The surface this antibody Fv covers on the phosphocarrier protein of [Clostridium] aminophilum runs across the edge of a β-sheet, over neighbouring loops and onto the end of the C-terminal helix. All structures and binding changes here are a computational model's predictions, not observations.

Target sequence: MISEQVILGVPEGLHLRPANRLCNIAIGFQSSITFRVRESDYNAKSVLSTLGACIRFGDTFEIRCDGPDEQEALKAMCEAVRGELT

Starting binder: VH: EVQLQQSGPELVKPGASVKMSCKASGYTFTRYLMHWVKQKPGQGLEWIGFIYPRYGATKYNEKFKGKATLTSDKSSSTAYMELSSLTSKDSAVYYCARTDLVLTGMVYWGQGTTLTVSS VL: DVLMTQTPLSLPVSLGDQASISCRSSQSLALSKDNNVLEWYLQKPGQSPKLLIYKASKRASGVPDRFSGSGSGTDFTLKISRVEAEDLGVYYCFQPFKTPHTFGGGTKLEIK

Here is the predicted structure of the unmutated complex.
């Protein structure tokens, strides 16, 4: 399991469209991927869970990846939350 | 080889405005937040806010809203801070600082710009 | 706002001594049990601040191992195991966890 502290760089926050795009990235990995914010964990592979996190521009949170492709997953998720979507 | 080169010292009168610069080199300017920090002479550090040059989006310490305005120019890789309605309380050294990738740590700092507001 | 309180304000030491600096926050900085959003900076005389510690306990690149950070939640400590002359300056704790980001008031390390 690996993790990283990140600041959300998406100006509109993790609303429906950015949340859906992030979820589509996350489901491409075998690893489990969670966000931790305000002492709660959220499933990055669930749009509803991601929306429930209420992460806004400039918020600091943790991304955790655990699995066989965890390094690749963490890199992709960190780039996405900076607003760098492929 | 990351460098943040700040503009030179400013001596201004109360009531004026000043715009200082922070020119970035050695990295992709649009990928990282740029923070601004105030330090009054002989005193501690105070966070002003940050700008994300990719979108021009900003976050301010509420204490500095209406005082400081953060902007950037992608084509010159330069961040700016404008301070308005200057008083002697604005006399300070002002730093720009960049975090490393997704980390929050301010790893790269400019040399500071000294502002003196003479009453 | 998260208030950051450092003690002591001034810390005179002899070369080779251990130094210990405390930082307390008015709110928890724990993002998770093992991840606290707390940083330590050193500003030497006439210089810009320099990052020493991030995540409460992780040394930044190039920082000597005589610097160590510890603590969690609201109570944090920076220790210098063997103070050297180049360690003189003002130490700041900083929280980039909640907006506005805030610094502690600083601790001046002096050689007596």
């Amino acid at each position: 399991m690996i993790s990283e502290q990140v600041i959300l760089g998406v100006p509109e926050g993790l609303h429906l469209r950015p949340a859906n795009r992030l979820c589509n990235i996350a489901i491409g990995f075998q690893s489990s991927i969670t966000f931790r914010v305000r002492e709660s964990d959220y499933n990055a592979k669930s749009v509803l869970s991601t929306l429930g996190a209420c992460i806004r521009f400039g918020d600091t949170f943790e991304i955790r990846c655990d699995g066989p492709d965890e390094q690749e997953a963490l890199k992709a998720m960190c780039e996405a939350v900076r607003g760098e979507l492929t | 080889e990351v460098q943040l080169q700040q503009s030179g010292p400013e001596l201004v009168k109360p009531g004026a405005s000043v715009k200082m610069s922070c020119k970035a080199s050695g990295y992709t300017f649009t990928r990282y937040l740029m923070h601004w920090v105030k330090q009054k002479p002989g005193q501690g550090l105070e966070w002003i806010g940050f700008i994300y040059p990719r979108y021009g989006a900003t976050k301010y310490n509420e204490k500095f809203k209406g005082k400081a305005t953060l902007t950037s120019d992608k084509s010159s890789s330069t961040a700016y801070m404008e301070l308005s309605s200057l008083t002697s309380k604005d006399s300070a050294v002002y730093y720009c600082a960049r975090t490393d990738l997704v980390l929050t740590g301010m790893v790269y700092w400019g040399q500071g710009t000294t502002l003196t507001v003479s009453s | 706002d998260v208030l950051m309180t450092q003690t002591p304000l001034s810390l005179p030491v002899s070369l080779g001594d251990q130094a210990s600096i405390s930082c307390r926050s008015s709110q928890s900085l724990a993002l998770s049990k093992d991840n606290n959003v707390l940083e330590w900076y050193l500003q030497k005389p006439g210089q810009s601040p320099k990052l020493l510690i991030y995540k409460a306990s992780k040394r930044a690149s190039g920082v000597p191992d005589r610097f160590s950070g510890s603590g969690s939640g609201t109570d944090f400590t920076l220790k210098i195991s063997r103070v050297e002359a180049e360690d003189l300056g003002v130490y700041y704790c900083f929280q980039p966890f909640k907006t506005p980001h805030t610094f502690g008031g600083g601790t001046k390390l002096e050689i007596k």

Numbering is sequential along each chain. Binder residues carry HC (heavy chain) or LC (light chain), and unlabelled residues belong to the target. Each variant is compared with the parent sequence, the best design up to that point.

We begin with LC N35D in CDR-L1, where the asparagine rests against Gln5 and Glu62 and hydrogen-bonds to the latter. Predicted affinity after this edit stands far below that of the parent sequence. The model cannot place the variant reliably, probably because a neutral partner for Glu62 has become a repelling negative charge.

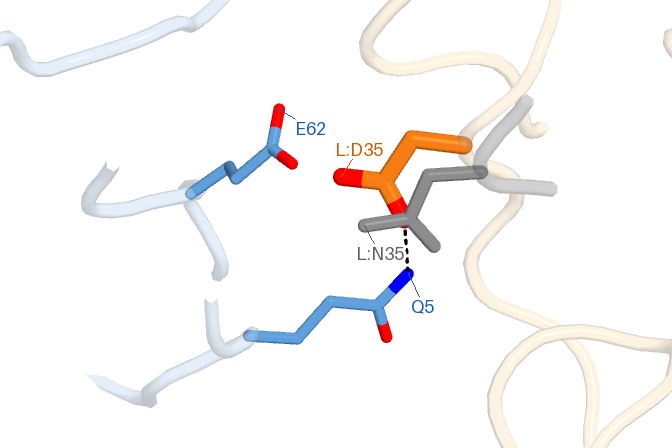
LC N35D beside Gln5 and Glu62, with the old side chain gray, the new one orange and target residues blue. Here and below, any dashes link polar atoms that lie close in one sampled model; the text follows the consensus of the predictions, so the two can differ.

HC T58P in CDR-H2 comes with HC L101P in CDR-H3. The old residues only graze Phe57 and Arg82, respectively. Incorporating the pair is predicted to boost affinity, so both join the parent sequence. The prolines make equally faint contacts, but HC Tyr55 now lies against Gly9 and Val10, while some packing on Phe57 and Val6 is lost. Stiffer loops may help, though neither edit can be credited alone.

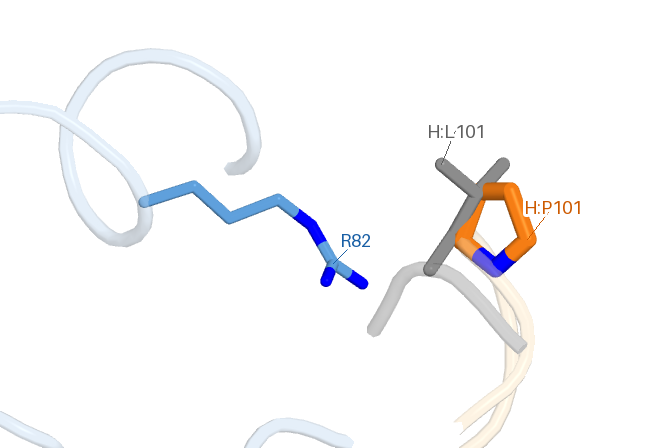
HC L101P with the target's Arg82.

Another variant combines HC L33W in CDR-H1, where leucine sits on Ile7, with LC A30T in CDR-L1, where alanine touches Glu39. Modelled binding goes down sharply. The tryptophan spreads over Ile7, Leu8, Gly9 and Phe57, while the threonine hardly reaches Glu39. The larger ring may crowd its neighbours despite its extra contacts, but either edit could be responsible.

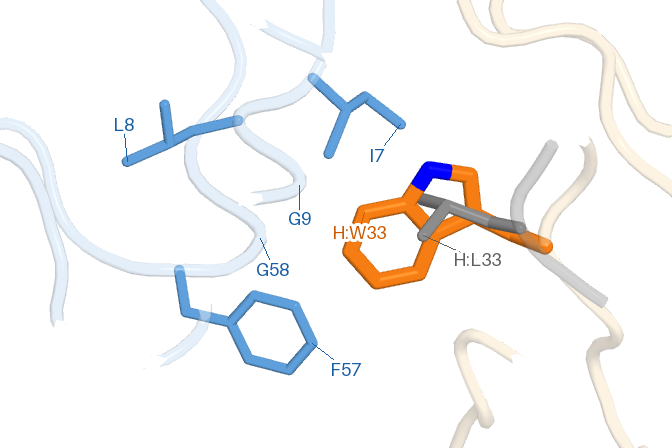
HC L33W among Ile7, Leu8, Gly9, Phe57 and Gly58.

LC K98R changes a CDR-L3 lysine that just brushes Asp59. In this binder, it has essentially no predicted effect on binding and is not kept. Arginine forms a salt bridge with Asp59 but also approaches the positive Arg38 and Arg56, so attraction and repulsion plausibly cancel.

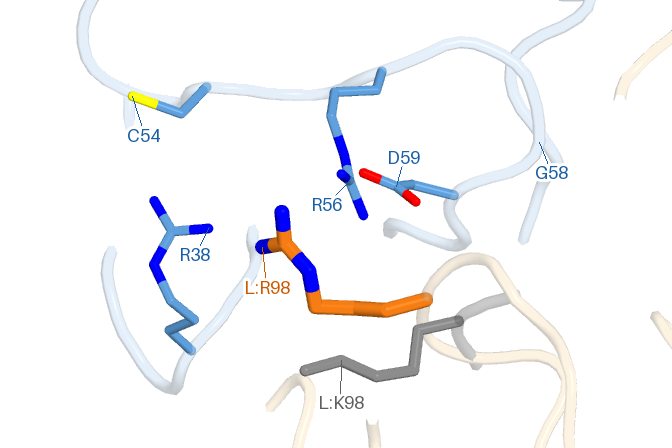
LC K98R with Arg38, Arg56 and Asp59.

HC R54P is paired with LC H101V. The CDR-H2 arginine leans on Gly83, and the CDR-L3 histidine hydrogen-bonds to the backbone of Gly58. Together the edits are predicted to be highly detrimental, and no dependable pose emerges. Valine cannot make that side-chain hydrogen bond, and proline may distort CDR-H2, but their effects cannot be separated.

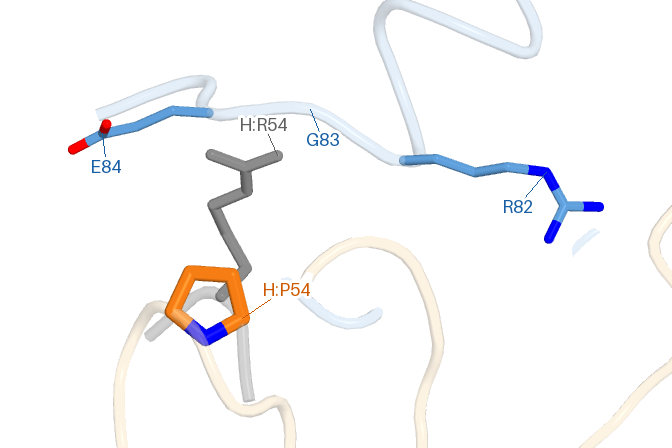
HC R54P, overlaid on the parent's pose, near Arg82, Gly83 and Glu84.

HC D100L replaces a CDR-H3 aspartate in faint contact with Arg82. Computed affinity afterwards stands well below the parent's. Leucine finds no lasting target contact, and HC Arg31 loses its hold on Glu79 and Arg82, pairing with Glu84 instead. That shift also appears with the neutral LC K98R, so the likelier cost is losing a negative charge near Arg82 or unsettling the loop.

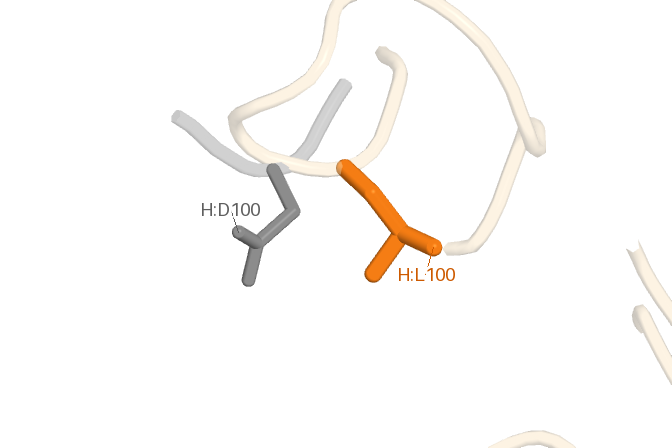
HC D100L, with no target residue close enough to draw.

HC Y55V alters a well-connected CDR-H2 residue. The tyrosine contacts Gly9, Val10, Pro11, Glu84 and Thr86, and hydrogen-bonds to the backbone of Gly83 and Leu85. Incorporating the edit is expected to reduce affinity. Valine keeps only Pro11, apparently lacking both the reach and the polar tip to link these two target loops.

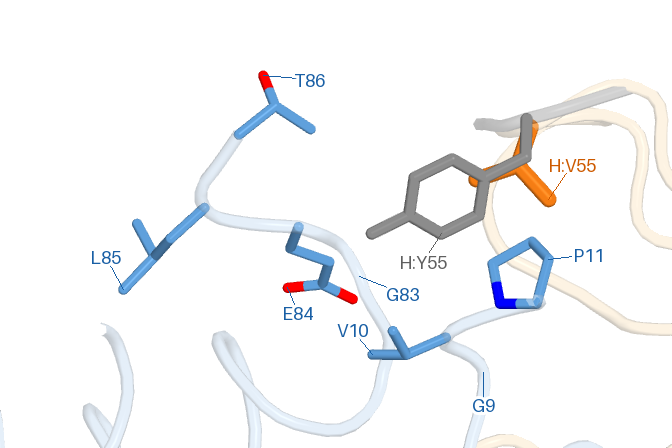
HC Y55V with Gly9 to Pro11 and Gly83 to Thr86.

LC S32A removes the hydroxyl from a CDR-L1 serine that currently rests on Arg36. Predicted binding stays about where it was, and the parent is unchanged. Alanine only skims Arg36 and Glu39, suggesting that the serine contributes little in this setting.

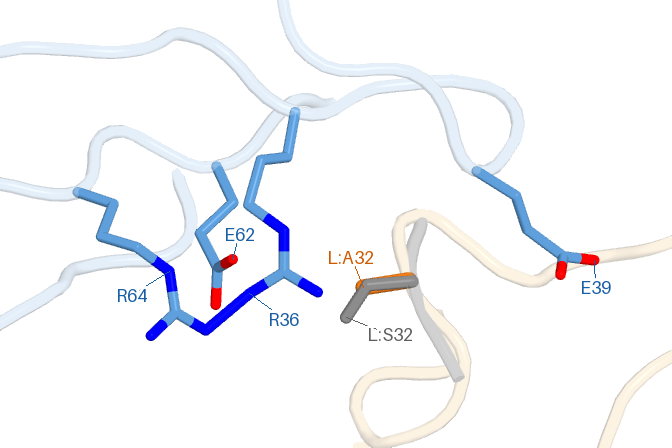
LC S32A near Arg36, Glu39, Glu62 and Arg64.

HC Y32D targets a CDR-H1 tyrosine with no persistent target contact. Introduced into this binder, it severely impairs predicted binding and leaves the pose uncertain. Direct contacts do not explain this; the ring may support the surrounding loops from within the antibody.

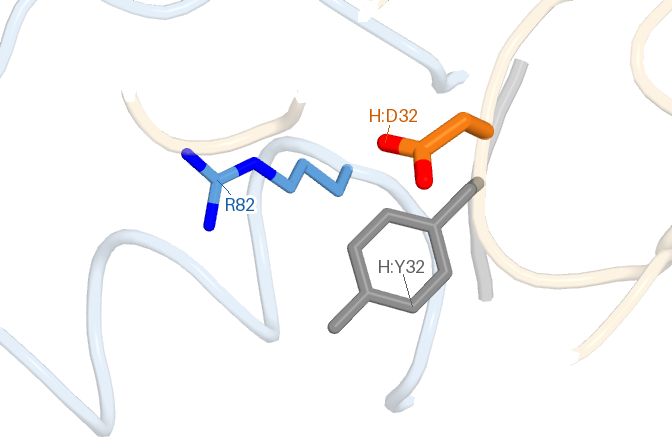
HC Y32D with the target's Arg82.

HC V102K puts a positive charge in CDR-H3, where valine nestles against Glu4. Relative to the parent sequence, it is predicted to be detrimental. Lysine makes no salt bridge with Glu4 and merely brushes Gln5. A compact, nonpolar side chain seems to fit here better than a long, charged one.

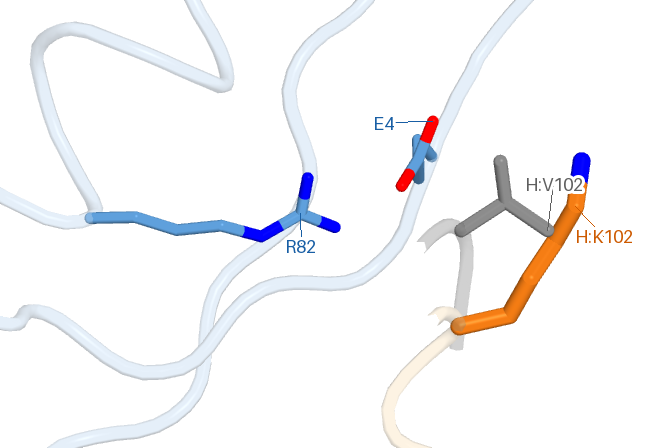
HC V102K with Glu4 and Arg82.

LC L31F enlarges a CDR-L1 leucine lying on Thr60, Phe61 and Glu62. Predicted affinity after this edit stands above the parent's, and it is carried forward. Phenylalanine keeps those contacts and adds Gln5 and Arg36, including a backbone hydrogen bond to Arg36. HC Leu103 also settles on Gln5 and Ile7, pairing backbone to backbone with Gln5 as HC Thr104 lets go of both. The flat ring probably covers the sheet more fully and may help seat CDR-H3.

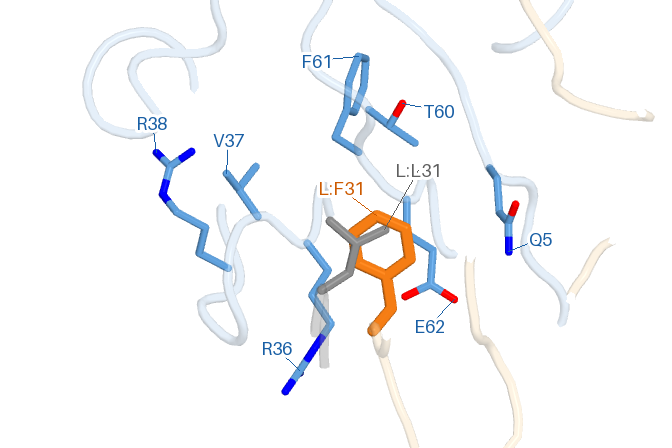
LC L31F with Gln5, Arg36, Thr60, Phe61 and Glu62.

HC Y55F removes just the hydroxyl from the tyrosine, which in this parent touches Gly9, Val10, Pro11 and Glu84 and hydrogen-bonds to the Leu85 backbone. Incorporating it is predicted to reduce affinity greatly. The ring still covers Gly9 to Pro11, but the hydrogen bond and Glu84 contact vanish, as does the salt bridge from HC Arg54 to Glu84. The hydroxyl appears to anchor CDR-H2 to the target's tail.

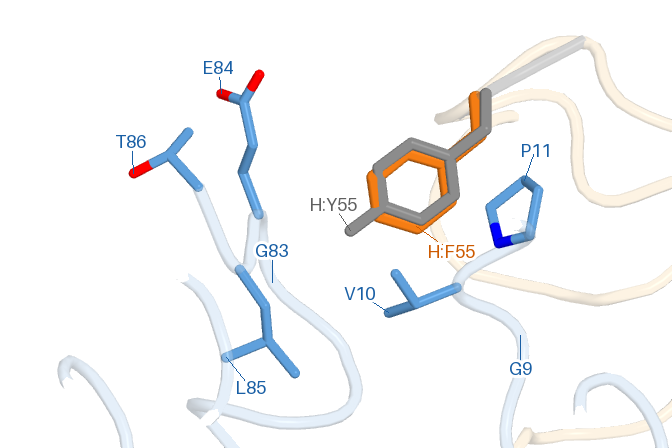
HC Y55F with Gly9 to Pro11 and Gly83 to Thr86.

HC M106E changes a CDR-H3 methionine that has no regular contact with the target. Modelled binding goes up, and the edit enters the parent sequence. Glutamate makes no steady contact either, and LC Val37 loses touch with Thr60. The contacts offer no explanation, though an indirect effect on loop shape is possible.

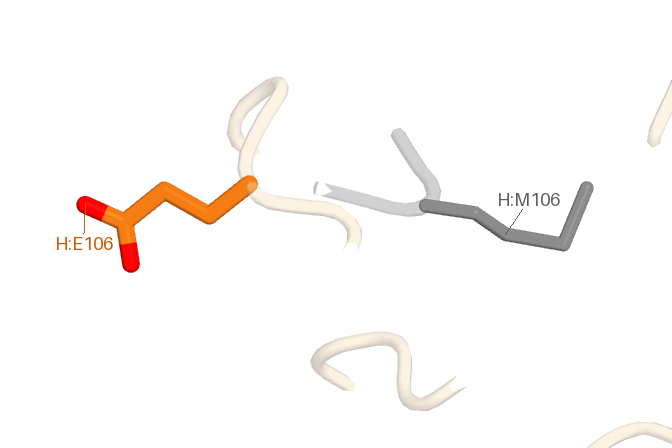
HC M106E, with the earlier binder overlaid on the new pose and no target residue close enough to draw.

LC V37W adds bulk in CDR-L1, where valine sits against Gln5. In this binder, it impairs predicted binding. Tryptophan touches both Gln5 and Thr60, but LC Asn35 and LC Asn36 lose their hydrogen bonds to Gln5, and LC Lys55 loses its packing there. The large ring likely disrupts this cluster, outweighing a few new HC contacts.

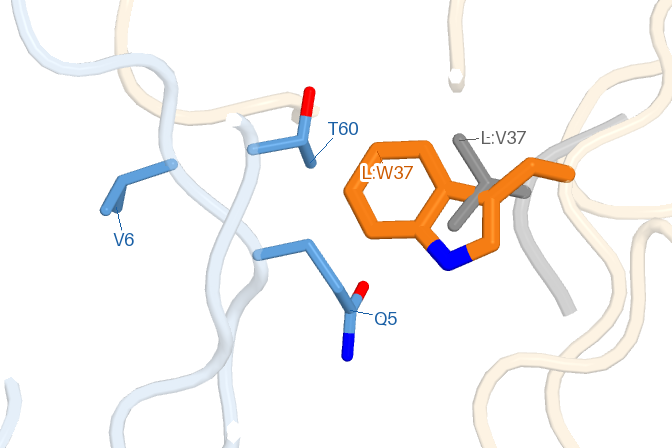
LC V37W with Gln5, Val6 and Thr60.

HC Y55G strips away the side chain that covers Gly9 to Pro11 and hydrogen-bonds to the backbone of Gly83 and Leu85. Against the parent sequence, it is predicted to be detrimental. Glycine scarcely meets Pro11, and HC Arg54 again loses its Glu84 salt bridge. All three replacements forfeit the tyrosine's hydrogen bonding, a plausible shared cause, though the contacts do not show why phenylalanine costs the most.

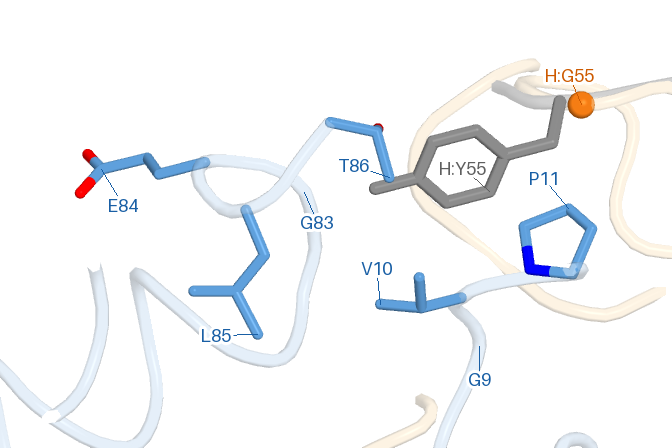
HC Y55G with Gly9 to Pro11 and Gly83 to Thr86.

The best design overall carries HC T58P, HC L101P, HC M106E and LC L31F. It has a confidently modelled interface and is predicted to bind far better than the starting binder.

Final binder: VH: EVQLQQSGPELVKPGASVKMSCKASGYTFTRYLMHWVKQKPGQGLEWIGFIYPRYGAPKYNEKFKGKATLTSDKSSSTAYMELSSLTSKDSAVYYCARTDPVLTGEVYWGQGTTLTVSS VL: DVLMTQTPLSLPVSLGDQASISCRSSQSLAFSKDNNVLEWYLQKPGQSPKLLIYKASKRASGVPDRFSGSGSGTDFTLKISRVEAEDLGVYYCFQPFKTPHTFGGGTKLEIK

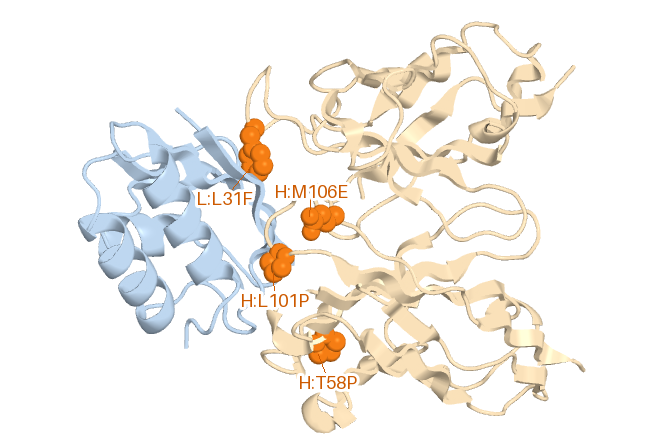
The final complex, with the target pale blue, the binder pale orange and side chains that differ from the start as orange spheres.

On the target's sheet, the predictions favor an aromatic ring at LC 31 over Arg36 and Thr60 to Glu62, a neutral hydrogen-bonding amide at LC 35, and a compact residue at LC 37 beside Gln5. Along the first strand they favor a small hydrophobe at HC 102, while HC Pro101 and HC Leu103 form backbone hydrogen bonds with Ile7 and Gln5.

Toward the C-terminus, they favor tyrosine at HC 55, with its ring on Gly9 to Pro11 and its hydroxyl available to the target's backbone. Aspartate is preferred at HC 100, where it ends up in a salt bridge with Arg82. The two HC prolines are supported only as a pair, and HC Glu106 is favored for reasons that remain unclear.

The predictions argue against a negative charge facing Glu62, lysine at HC 102, bulk that crowds Gln5, and aspartate in place of HC Tyr32. Extra contacts alone are no guide: both tryptophans touch more of the target, yet both variants are predicted to bind less well.